# Reading the interface between a minibinder and an McjB-like protein

The starting design is a helical minibinder of 64 residues that rests its second and third helices against helices, strands and loops of the target. That target is a microcin J25-processing protein McjB C-terminal domain-containing protein from Eubacteriales, possibly a single domain of it.

Target sequence: MQRLYKFFKKLKAFLKIGFKEKFLFFEAFVLSGIARLAILHLPFKKLKSYMGEYKKDSPMDIDIDEEQYAVIRRVITALNKAVRYTPWESMCLVQALVAQRMLKRRKIYTTLYLGVGKANEDNLLAHAWLRCGKYIVTGAAEAANFKEVARFSNYEFNN

Starting binder: MKRLTHEEWLALSYEESRAKLLELGKAIKNAKSEEEADDLVLHLTSFMAMQSEEFQKPPSERKR

The binder's helix 2 reaches from target L125 to target V149, while helix 3 lies across target F44, L93, L114 and A126. All structures and binding changes here are a model's predictions, not measurements. Each mutant is built from and compared with the incumbent, the best design so far.

## The loop around L125 and the nearby strands

What does Q56Y do, late in helix 3?

Result: The swap is predicted to be harmless but no help, so the start remains the incumbent. Glutamine touches target L124, whereas tyrosine lies against N123 and L125, apparently an even trade along the same loop.

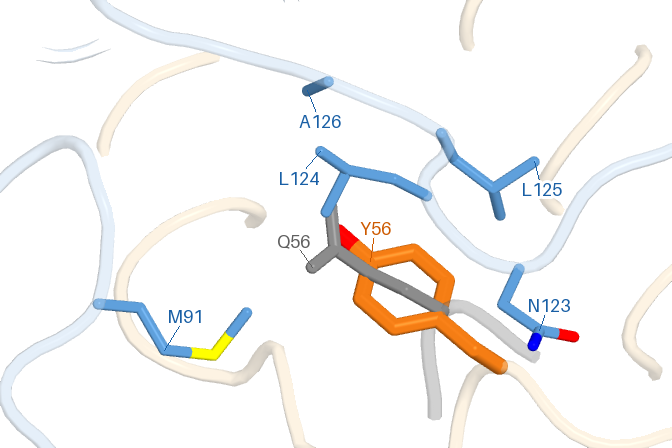
Q56Y near target N123, L124 and L125, with the old side chain gray, the new one orange and target residues blue. Here and below, any dashes link polar atoms that lie close in one sampled model; some don't hold up in repeat predictions, and the text doesn't count them.

How does a mutant with I28M in helix 2 and E61S in a loop fare?

Result: Predicted binding is far weaker, and both swaps are dropped. Binder I28 rests on target V149, while binder E61 has no lasting contact. The mutant cannot be placed reliably on the target, so its contacts offer no explanation, and neither swap can be blamed alone.

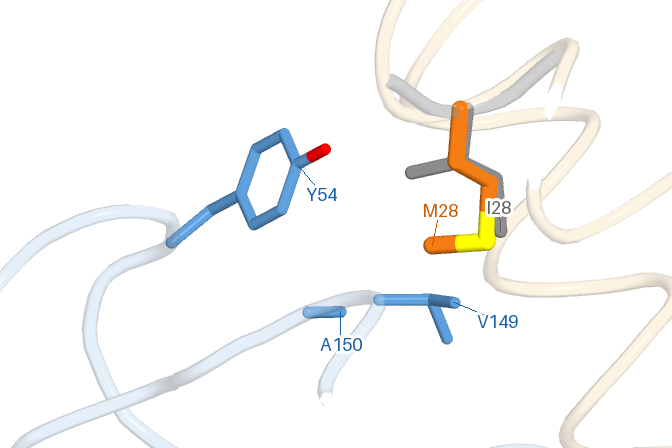
I28M with target Y54, V149 and A150.

What follows from V41L in helix 3?

Result: It is predicted to stabilize the complex, and this mutant becomes the incumbent. Valine reaches only target F152, but leucine also meets F44 and Y54. The extra carbon probably fills this aromatic pocket better, even though binder A37 loses touch with target Y54.

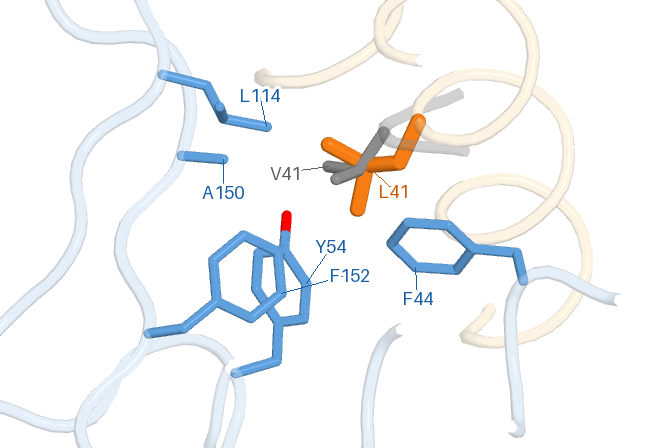
V41L among target F44, Y54 and F152.

## Along the binder's third helix

What happens when E53R reverses a charge?

Result: Predicted binding hardly changes, and the incumbent stays. Glutamate only grazes target E89, while arginine lies against it and forms a salt bridge. Pairing charges means shedding some of their water, which may cancel the gain.

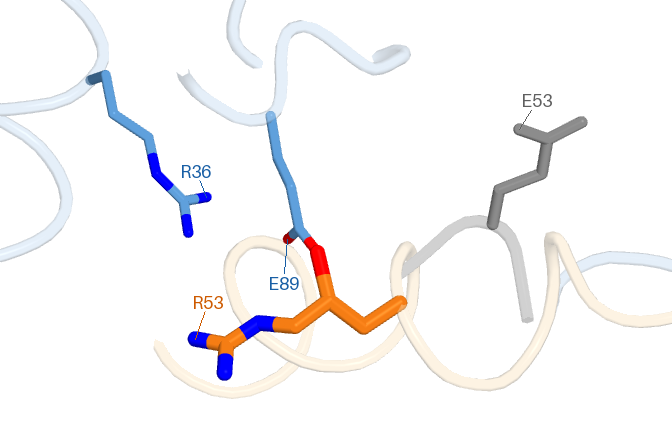
E53R near target R36 and E89, with the old binder overlaid on the new pose.

How does the interface respond to T45M?

Result: The swap is predicted to be harmful and is not kept. Threonine touches target L93, and methionine adds F44, L47, M51 and L114. These added contacts do not explain the loss, though the longer chain may crowd a space better suited to a small residue.

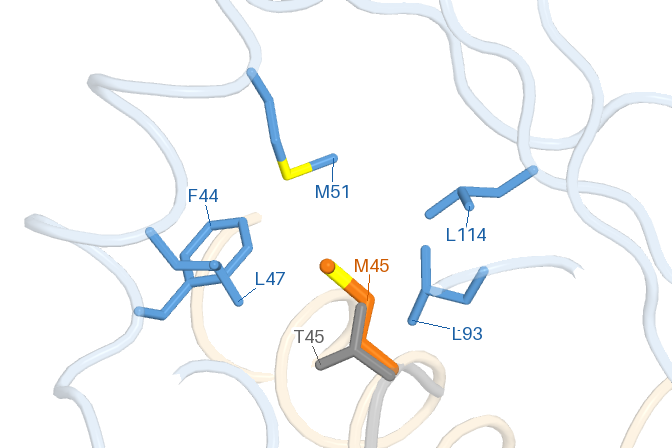
T45M among target F44, L47, M51, L93 and L114.

What is the effect of M48Q, one turn farther on?

Result: This mutant is expected to be a weaker binder, so methionine stays. It spans target L93, L114, A126, H127 and A128, of which glutamine keeps only A126. A polar amide probably suits this largely nonpolar patch poorly, despite its similar length.

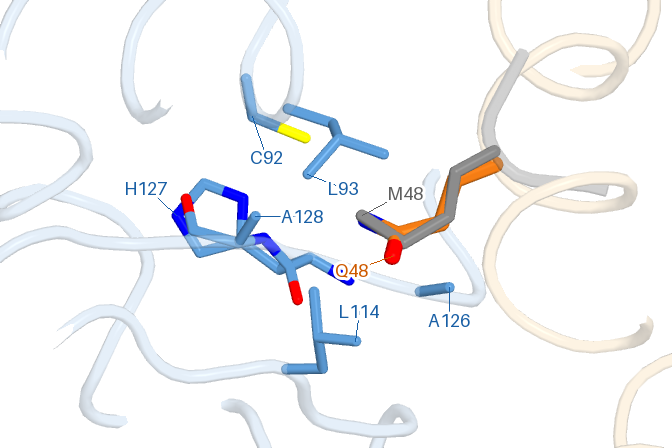
M48Q with target L93, L114, A126, H127 and A128.

What does Q51H change?

Result: Predicted binding is about the same, and the incumbent holds. Glutamine hydrogen-bonds to the backbone of target A126, while histidine finds no steady partner. Binder Q56 gains a hydrogen bond to the backbone of target L125, which may compensate.

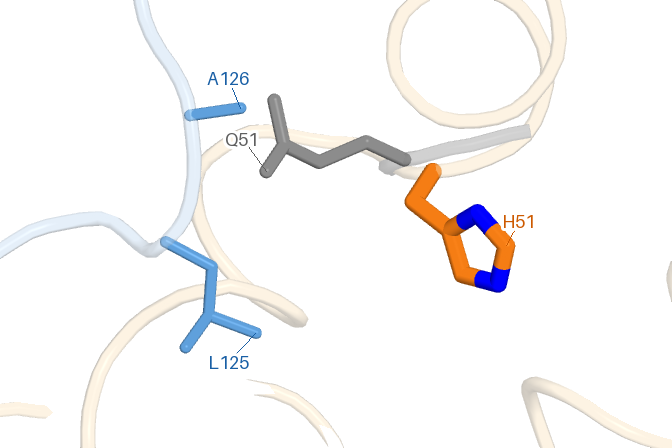
Q51H beside target L125 and A126.

What if L42D puts an acid in place of a binder leucine?

Result: The swap is predicted to be helpful and joins V41L in the incumbent. Both side chains touch target F44, but aspartate also hydrogen-bonds to its backbone. F44 begins a target helix, where free backbone NH groups plausibly welcome a carboxylate. Elsewhere, binder R18 and K29 pick up contacts with target A119 and V149, respectively.

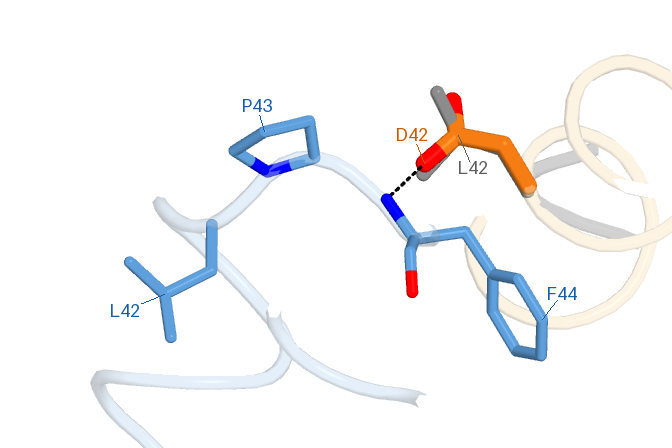
The binder's L42D beside the target's L42, P43 and F44.

On this incumbent, how does E53K behave?

Result: It is predicted to be neutral and is not carried forward. Binder E53 now forms a salt bridge with target R36, whereas lysine merely brushes target M91. Nearby contacts shift both ways, and as with arginine, the charge here seems to matter little.

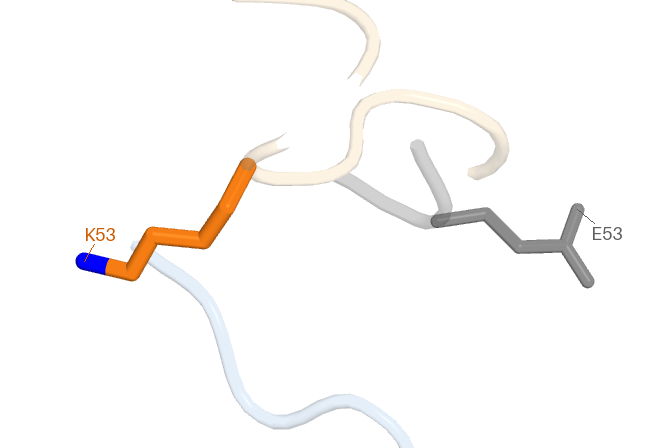
E53K, with the old binder overlaid on the new pose.

## Along the binder's second helix

What comes of I28L, a swap between isomers?

Result: It is predicted to destabilize the complex, and isoleucine remains. Either residue touches target V149, but with leucine, binder K29 loses both its contact with V149 and its hydrogen bond to the backbone of target E148. Moving the side chain's branch may alter how the helix sits on this strand.

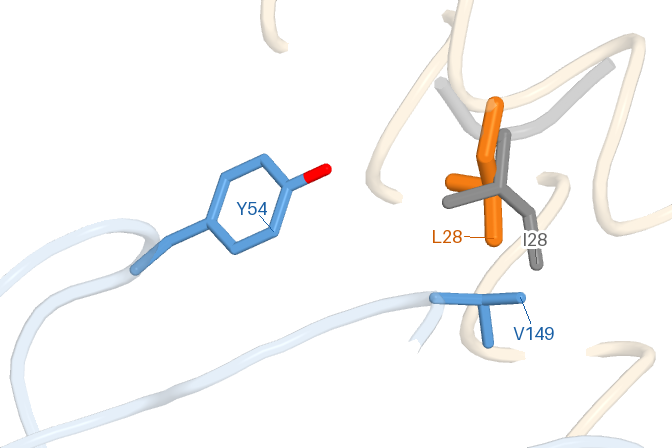
I28L near target Y54 and V149.

What does trimming a side chain with R18A do?

Result: The swap is predicted to be harmless, though it does not displace the incumbent. Arginine lies against target A119 and L125, while alanine scarcely reaches L125. Those arginine contacts seem to contribute little.

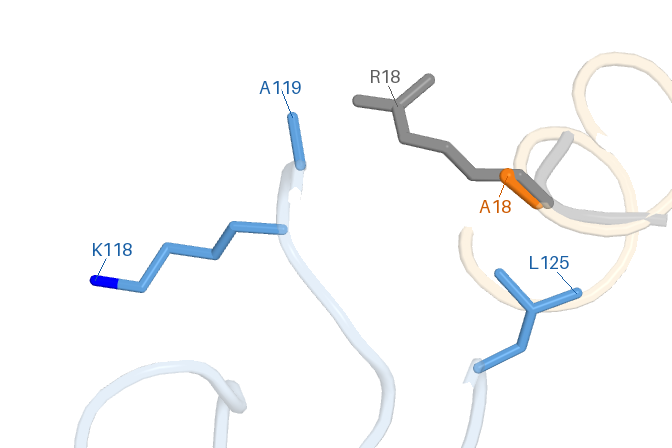
R18A with target K118, A119 and L125.

## The target's loops and the strand at V149

How do A49V and F55Q act together in helix 3?

Result: Predicted binding is stronger, and both swaps enter the incumbent. Alanine only skims target R36, I39 and L40, whereas valine settles against L40 and M91. Phenylalanine touches target M91, N123 and L124, and glutamine retains only L124. Better nonpolar packing by valine is a plausible cause, but neither swap is tested alone.

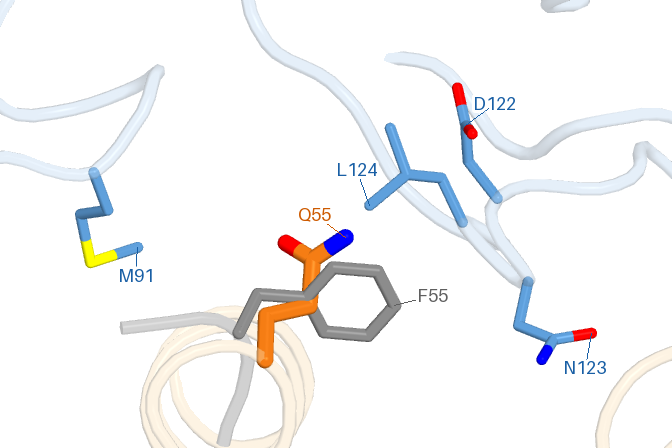
F55Q near target M91, N123 and L124.

What happens with Y14S in helix 2 and Q51G in helix 3?

Result: The mutant is expected to be a far weaker binder and is set aside. Tyrosine covers target A119, N123 and L125 and hydrogen-bonds to the N120 backbone, while serine just grazes L125. Glycine gives up glutamine's contact with target L124 and its hydrogen bonds to the L125 and A126 backbone, and may also loosen the helix. This mutant alone cannot apportion the loss.

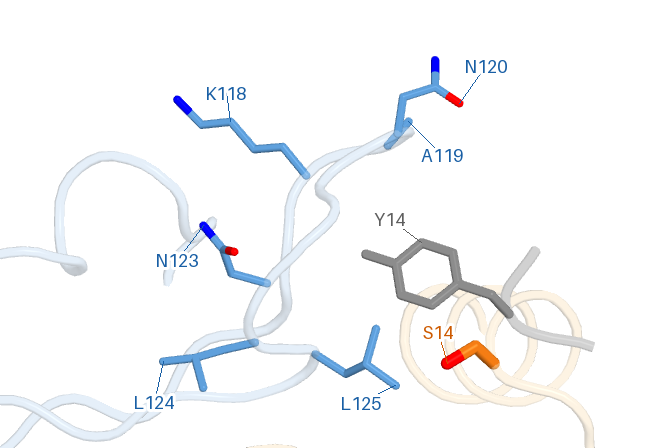
Y14S, from the mutant that also carries Q51G, with target A119, N120, N123 and L125.

What about K29E in helix 2 paired with S52P in helix 3?

Result: The pair is predicted to be harmful, leaving the incumbent in place. Glutamate turns a like-charge encounter with target K147 into a salt bridge, but loses lysine's hold on target V149 and the E148 backbone. Proline loses serine's contacts with target E89 and M91, and binder Q51 loses its hydrogen bonds to the target backbone. Proline may distort the helix, though either swap could contribute.

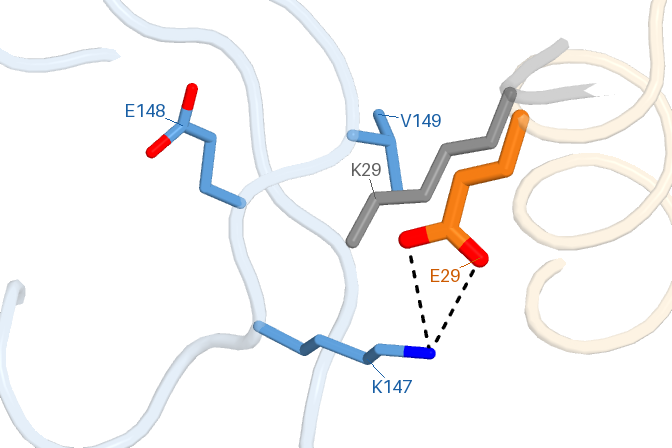
K29E beside target K147, E148 and V149.

How does K29W fare on its own?

Result: Predicted binding is essentially unchanged, so lysine stays. Tryptophan lies against target E148 and V149, without lysine's hydrogen bond to the E148 backbone or its positive charge near target K147. These changes may balance out.

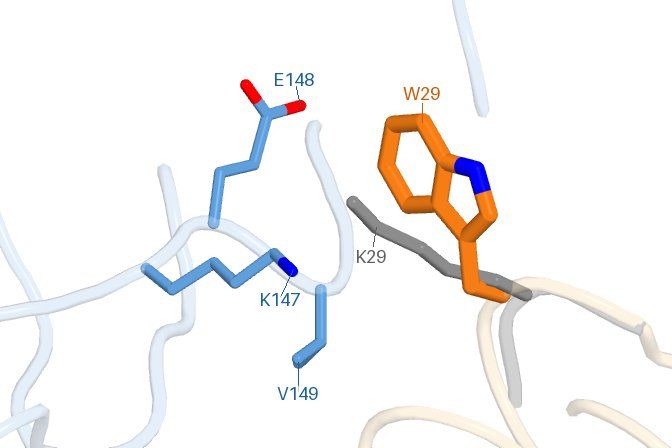
K29W beside target K147, E148 and V149.

What do D42Q and Q51I do in combination?

Result: They are predicted to destabilize the complex, and neither is kept. Binder Q42 preserves aspartate's contact and backbone hydrogen bond with target F44, and also touches P43. Binder I51 makes no lasting contact, forfeiting glutamine's hold on target L124, L125 and A126. The contacts point toward Q51I, but losing the charge at position 42 could also matter.

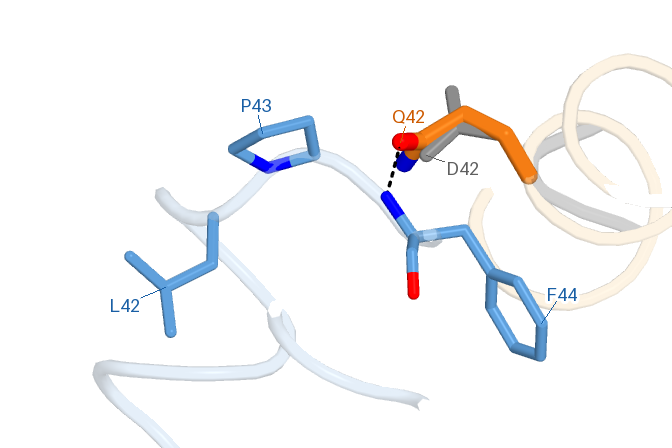
The binder's D42Q beside the target's L42, P43 and F44.

What does Y14S do by itself?

Result: Alone it is predicted to be harmless, and the incumbent is unchanged. Serine again surrenders tyrosine's contacts with target A119, N120 and N123 and only brushes L125. The large loss in the earlier pair therefore probably comes from Q51G, alone or in combination with Y14S.

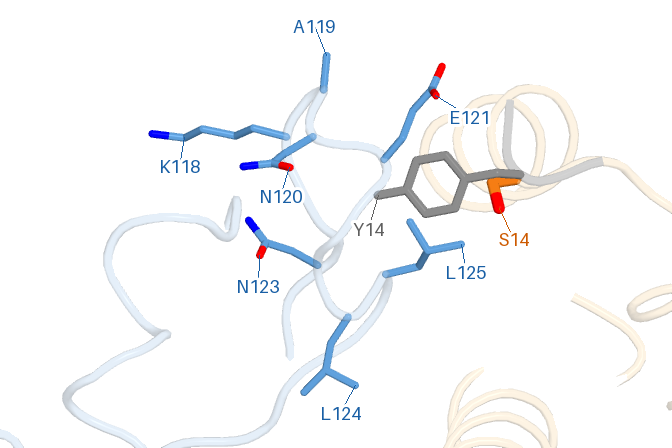
Y14S alone, with target A119, N120, N123 and L125.

## The whole interface

The best design carries V41L, L42D, A49V and F55Q, and is expected to be a far stronger binder than the start.

Final binder: MKRLTHEEWLALSYEESRAKLLELGKAIKNAKSEEEADDLLDHLTSFMVMQSEEQQKPPSERKR

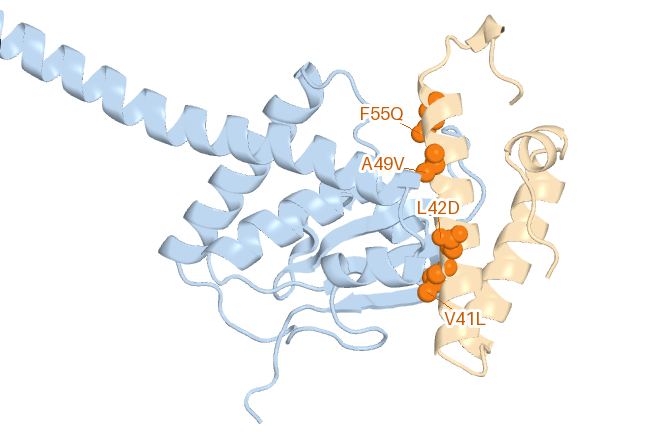
The final complex, with the target pale blue, the binder pale orange and side chains that differ from the start as orange spheres.

The predictions favor a binder with well-fitted nonpolar side chains: leucine at 41 against target F44 and Y54, methionine at 48 across target L114 and A126 to A128, and isoleucine at 28 on target V149. Valine at 49, against target L40 and M91, is favored together with glutamine at 55.

They also favor polar groups that reach the target's backbone, namely aspartate at 42 for F44 and glutamine at 51 for L125 and A126. Histidine at 51 is tolerated in a mutant where another residue bonds to that backbone. Binder positions 14, 18, 29, 53 and 56 accept the single swaps tried, and a salt bridge at 53 brings no clear benefit.

The predictions argue against methionine in place of the small threonine at 45, glutamine at 48 and even leucine at 28. With less certainty, since these swaps come in pairs, they also disfavor methionine at 28, glycine or isoleucine at 51 and proline at 52.